# Mutating a minibinder against an F420-dependent oxidoreductase

The target is a TIGR03667 family, PPOX class F420-dependent oxidoreductase from a Chloroflexota bacterium. The site studied here combined strands, loops and helices, with hydrophobic and charged side chains among them.

Target sequence, possibly a single domain: MPDITLDTSTERGRHVAARLRGDIVAWLTTVRPDGQPDTVPVWFLWDGATAVIYSRPNQVKLRNVASNPRVSLVVDDTHGGADVIRIEGAAAIDESHPACDASPAYVAKYEAHIIDLGYTLPEFAATYSAPLIITPTKYRT

Starting binder, 64 residues: MLSYEEIVELYHKTRKEYKKAGKRLPAPAFLEAMKEAGFDEDPEYAEGIAMMLVAYYGYNQDDD

In silico complex, binder last:
């Protein structure tokens, strides 16, 4: 499936890109094999084209994606719904993707939160070792 | 099963107990506390909530 590019030549597109870079939590919906949608909060890193979620192995979201790659990702600004960003996308597990502690952008975004969880960065990376890559197919902004 | 508000209350209570002992609340300890409180049928959701609460409320945001 071809991905689509977020248009950052416009003020709205630059605002959406900034939100995706900066917001720390998104809500990820995946679909179980029986068709039941399942939604969980996640940390994510946006690189301008895709989002990566680092997950523990053998999680429901990973099995759901292996069965059905269609996902929804919702980023809420917590301003009473004034600036909600929704992304429709295709998700895949990419074991060749750099680990989170080998990503300077991920470290810059999440290291303080990792420490607050009680991990060192290497411990976190070893625990949340499965990279789930979301490629947008539609932006609903 | 706990409501979202009860989970937030449990997080703050558990974090304050660890802080009194000079410790950061480890994610596994909070996940176990949620499990013991009856939030154990959806452990992946529970983990996501814990990561979200840590990011929003960390050690330093709600301090005395």

All complexes were modeled, and every outcome is a prediction, with nothing measured. Each mutant was compared with the incumbent, the best design up to that point.

## The third helix and its neighbors

L25->F, E44->V, E47->P and A55->N brought a large predicted loss. E44 had formed a salt bridge with target K61, and E47 another with target R56. Both charges vanished, and proline probably disturbed the binder's third helix. The mutant had no reliable placement, so its new contacts were unknown.

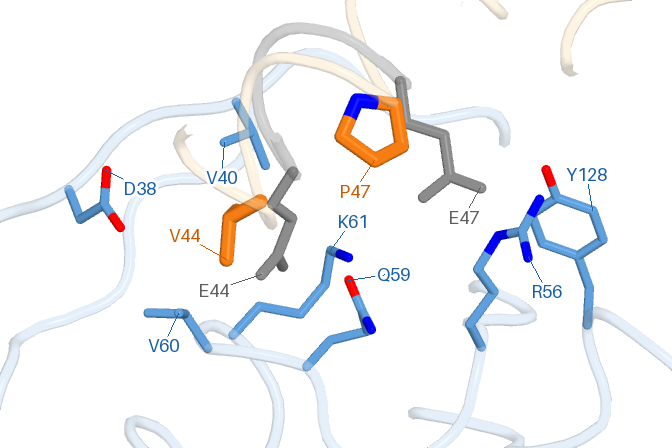
E44->V and E47->P overlaid on the incumbent's pose near target R56 and K61, with old side chains gray, new ones orange and target residues blue. Here and below, any dashes link polar atoms that lie close in one sampled model; only those that persist from model to model count as bonds in the text.

The mutant with R24->H, A27->D, I49->W and Y56->M scored below the incumbent, and its pose was uncertain. R24 had paired with target D116, while A27 had rested on target L117 and shared a backbone hydrogen bond with it. Histidine is shorter than arginine and mostly neutral, and aspartate probably suited the leucine poorly.

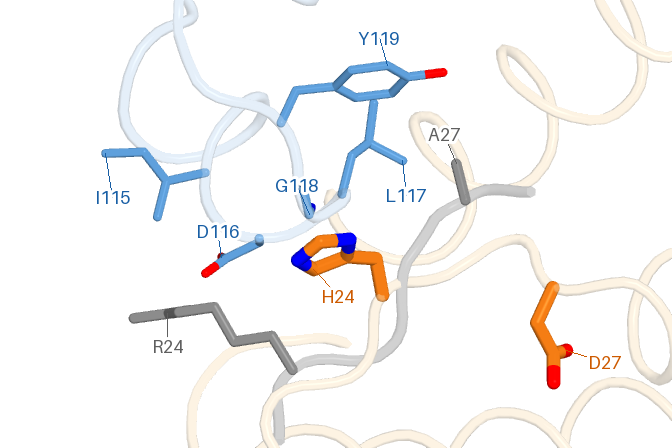
R24->H and A27->D overlaid on the incumbent's pose near target D116 and L117.

L2->Y, E32->K, Y45->H and G48->A were strongly disfavored by the calculation. Of these positions, only Y45 had made substantial contact, covering target W27, V40 and P41. A smaller, more polar ring may have covered that hydrophobic patch badly, though no dependable pose emerged to check.

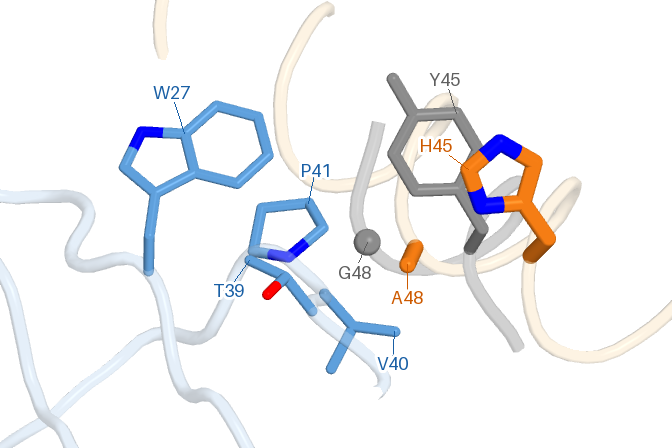
Y45->H and G48->A beside target W27, V40 and P41.

R24->Y, E44->V, V54->T and A55->V made a much poorer predicted binder, without a settled position. The partners of target D116 and K61 both lost their charges. Valine also could not replace E44's hydrogen bonds to the backbone of target V60 and K61.

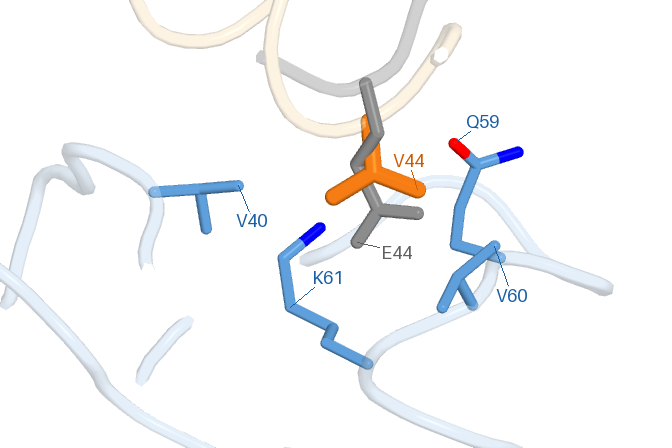
E44->V overlaid on the incumbent's pose near target Q59, V60 and K61.

## Around target D116 and L117

A21->Q, P28->K, V54->F and G58->R produced a large predicted gain, and this mutant became the incumbent. G58 had only grazed target D116, whereas arginine formed a salt bridge with it and reached target A112 and H113. F54 kept valine's partners, target D116 and L117, while offering a broader surface. Positions 21 and 28 made no lasting contact, so I would suspect the other two, without being able to separate them.

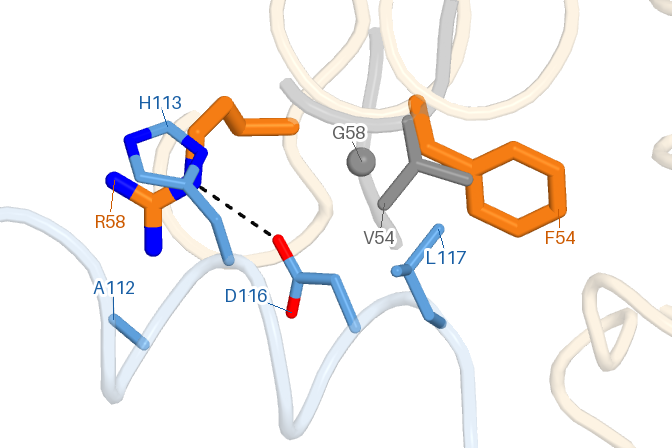
V54->F and G58->R against target A112, H113, D116 and L117.

E47->I, M51->L, R58->E and Y59->F were predicted to destabilize the complex severely, leaving no trustworthy pose. M51 had lain against target W43, L117, F124 and Y128, where branched leucine might fit less easily. The bridge to target R56 also lost its acid, and glutamate at 58 would be expected to repel target D116.

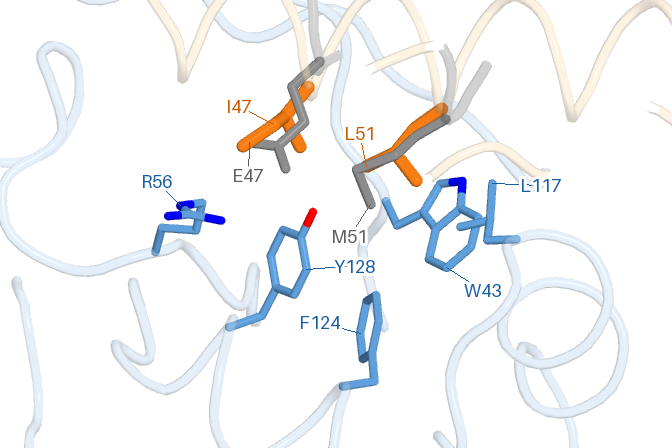
M51->L and E47->I among target W43, R56, F124 and Y128.

## The aromatic patches and nearby charges

With Y45->F, E47->A, I49->K and Y59->H, the mutant scored far below the incumbent and could not be placed reliably. Alanine could neither pair with target R56 nor hydrogen-bond to target Y128, as E47 had. Lysine put a charge where I49 had touched target P41, so the conservative Y45->F could not be judged alone.

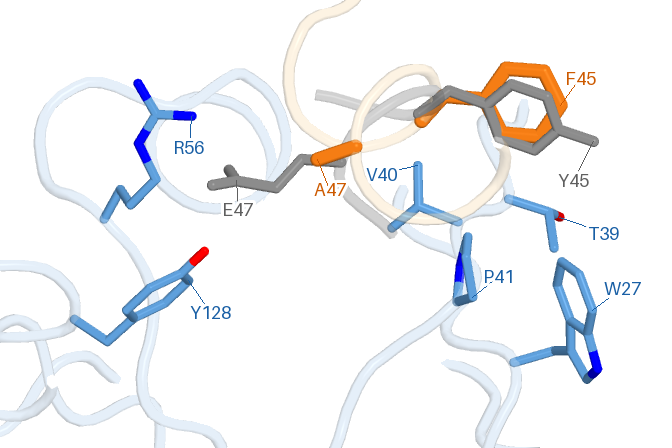
Y45->F and E47->A near target W27, P41, R56 and Y128.

The calculation heavily disfavored E44->N, A50->G, M52->E and R58->K, for which the binding geometry was unresolved. Asparagine dropped the charge facing target K61, and glycine tends to weaken helices. Glutamate probably made a poor substitute for M52 against hydrophobic target V25, W27 and P41.

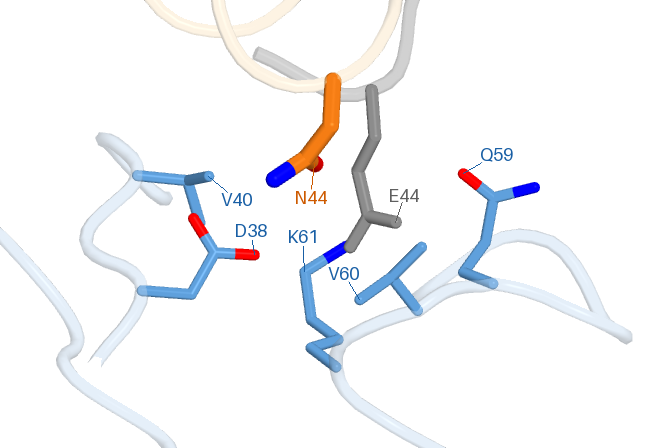
E44->N overlaid on the incumbent's pose near target Q59, V60 and K61.

A large predicted loss followed R24->M, D42->E, Y45->E and M52->I. An acid replaced the ring on target W27, V40 and P41, and position 24 could no longer bridge to target D116. Either could have mattered, but the pose was too doubtful to say.

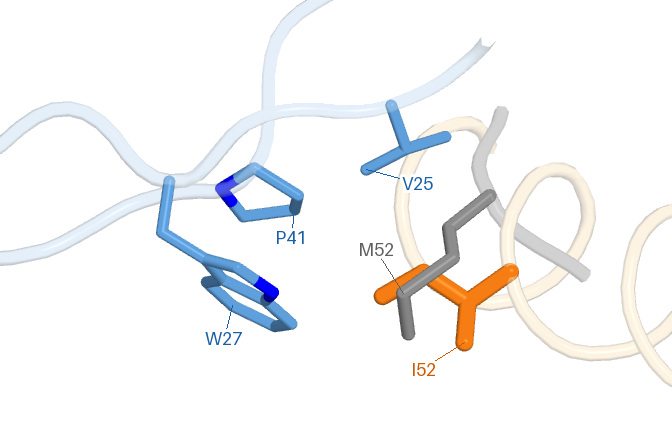
M52->I beside target V25, W27 and P41.

P26->M, E44->Q, E47->W and Y59->H gave a far poorer predicted binder with no convincing pose. Glutamine kept roughly E44's shape, yet neither it nor tryptophan could supply the negative charges that had met target K61 and R56.

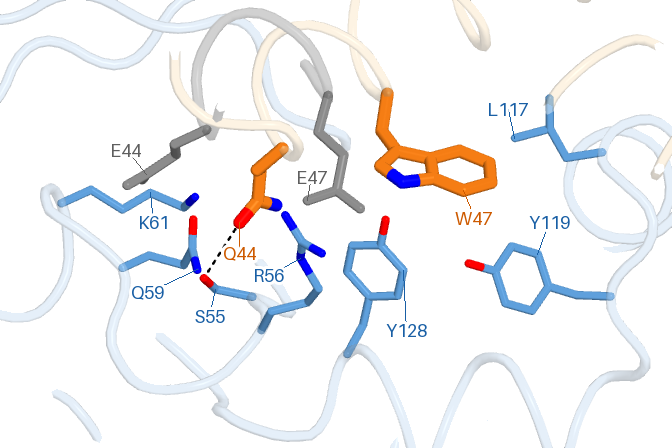
E44->Q and E47->W near target R56, K61 and Y128.

R24->I, D42->E, E44->R and F54->H scored well below the incumbent, by a large margin, and the placement was unreliable. Arginine at 44 would have faced target K61 with a like charge, while histidine offered target L117 a more polar ring than F54 had.

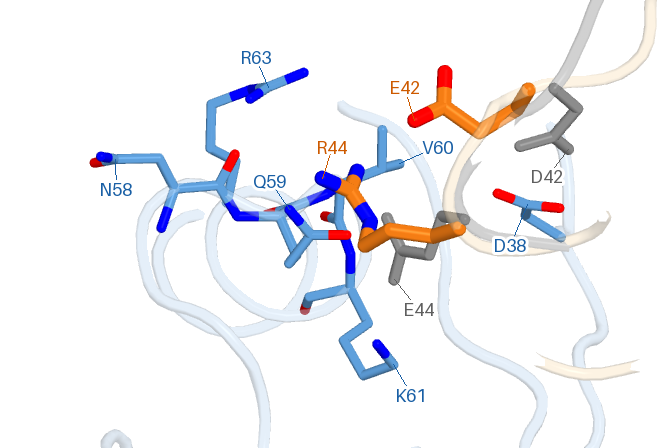
E44->R and D42->E overlaid on the incumbent's pose near target D38 and K61.

S3->T, T14->S, E47->D and Y56->R were favored by the calculation and were carried forward. Although shorter, D47 retained the salt bridge to target R56 and the hydrogen bond to target Y128. Binder position 56 lost its contact with target V25, and positions 3 and 14 remained off the interface. Binder I49 also left target P41, and M51 left target L117. These contacts did not explain the gain.

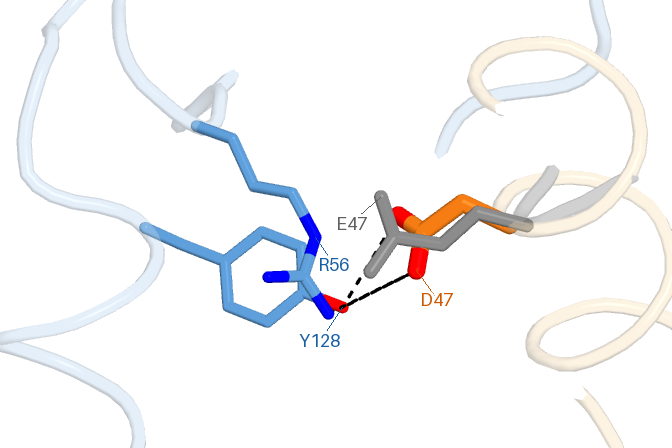
E47->D beside target R56 and Y128.

Y45->H, D47->Y, M52->F and Y59->L were predicted to destabilize the complex greatly. Tyrosine removed the acid paired with target R56, and both residues touching target W27 changed shape. Without a credible pose, the effects could not be untangled.

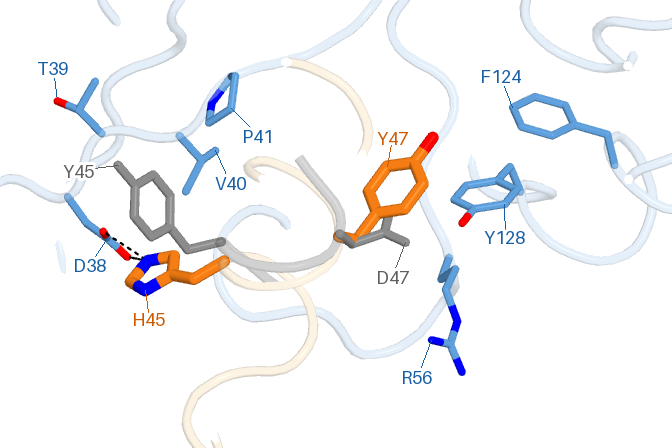
D47->Y and Y45->H near target V40, P41, R56 and Y128.

## The length of the third helix and its flanking loops

D40->N, D47->E, F54->V and R58->G led to a large predicted loss. This mutant had a readable pose, in which E47 kept D47's partners and V54 still touched target D116 and L117. Glycine, however, gave up the bridge to target D116 and the contacts with target A112 and H113, and binder Y59 lost target D116 too. That suggested the end of the helix mattered, although three mutations were reverted together.

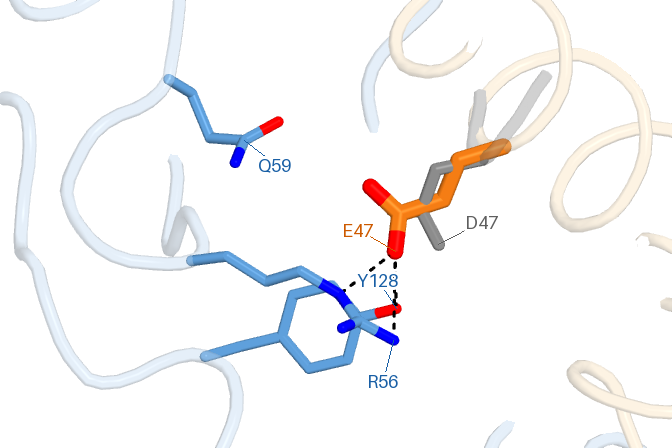
D47->E beside target R56, Q59 and Y128.

The combination K28->P, Y45->V, G48->A and R58->G scored far below the incumbent and found no clear pose. K28 had by then been resting on target Y119. Its replacement came with the loss of R58's charge and Y45's ring, probably weakening several separate patches.

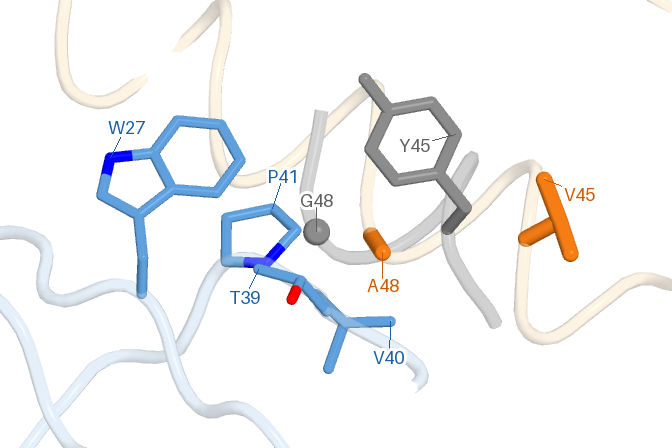
Y45->V and G48->A near target W27, V40 and P41.

L31->I, Y45->L, M52->I and A55->V made a poorer predicted binder. I52 kept target V25 and W27 and added P41, while V55 settled against target I24, V25, W43 and H113. But L45 only brushed target V40 and P41 and lost W27, and binder R58 left target A112. The added packing apparently did not make up for these losses.

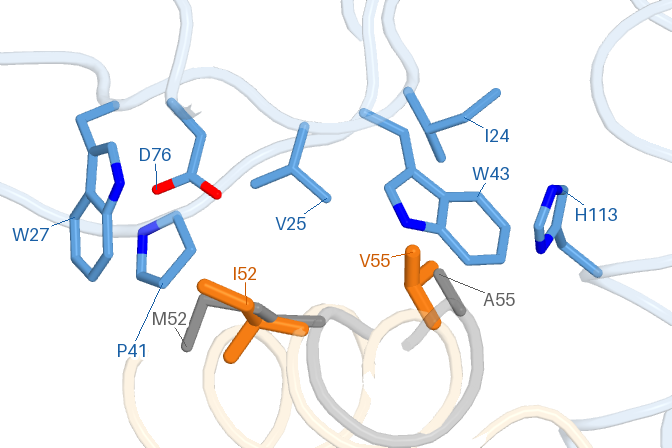
M52->I and A55->V among target I24, V25, W27, W43 and H113.

H12->F, D40->N, Y59->F and Q61->E yielded a predicted gain and replaced the incumbent. F59 lay against target D116 just as tyrosine had, suggesting that the hydroxyl was dispensable. The other three positions made no persistent target contact before or after, so the cause was unclear.

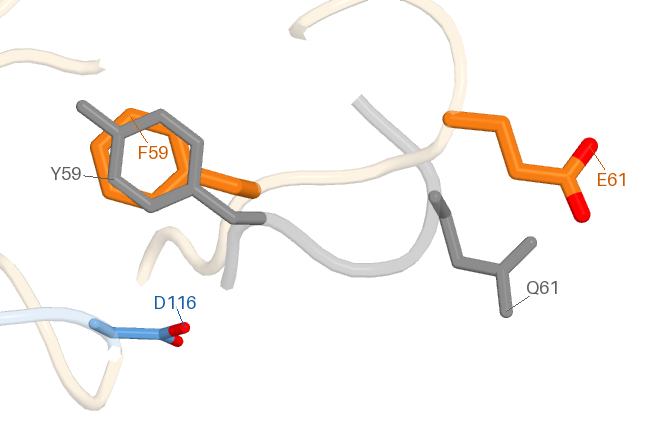
Y59->F and Q61->E, with target D116.

## The interface as a whole

That last mutant was the best overall, scoring far above the start with a confidently modeled interface. It combined the three accepted sets of mutations.

Final sequence: MLTYEEIVELYFKSRKEYKKQGKRLPAKAFLEAMKEAGFNEDPEYADGIAMMLFARYRFNEDDD

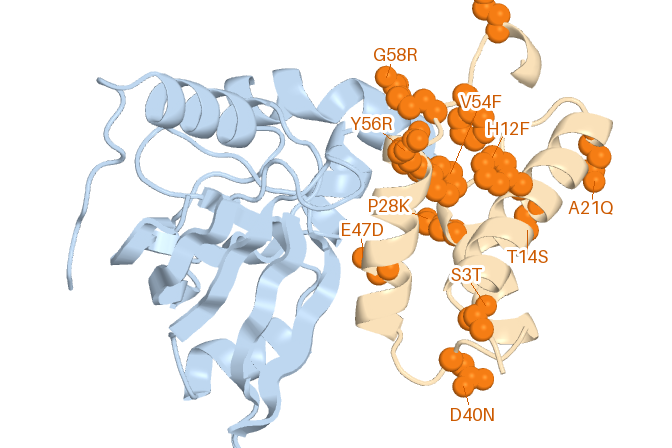
The final complex, with the target pale blue, the binder pale orange and side chains that differ from the start as orange spheres.

The predictions favored a binder with acids at 44 and 47, glutamate facing target K61 and aspartate facing target R56 and Y128. Between and beyond them, the hydrophobic contacts came from tyrosine at 45 on target W27, V40 and P41, methionine at 51 on target W43, F124 and Y128, and methionine at 52 on target V25 and W27.

Around target D116 and L117, the favored design had arginines at 24 and 58, phenylalanines at 54 and 59, and a small alanine at 27 with its backbone hydrogen bond.

The changes to avoid, as far as the calculations showed, were neutralizing or reversing those salt-bridging charges, replacing Y45, and putting charges on the hydrophobic patches. Because every mutant carried four mutations, each of these preferences remains an inference.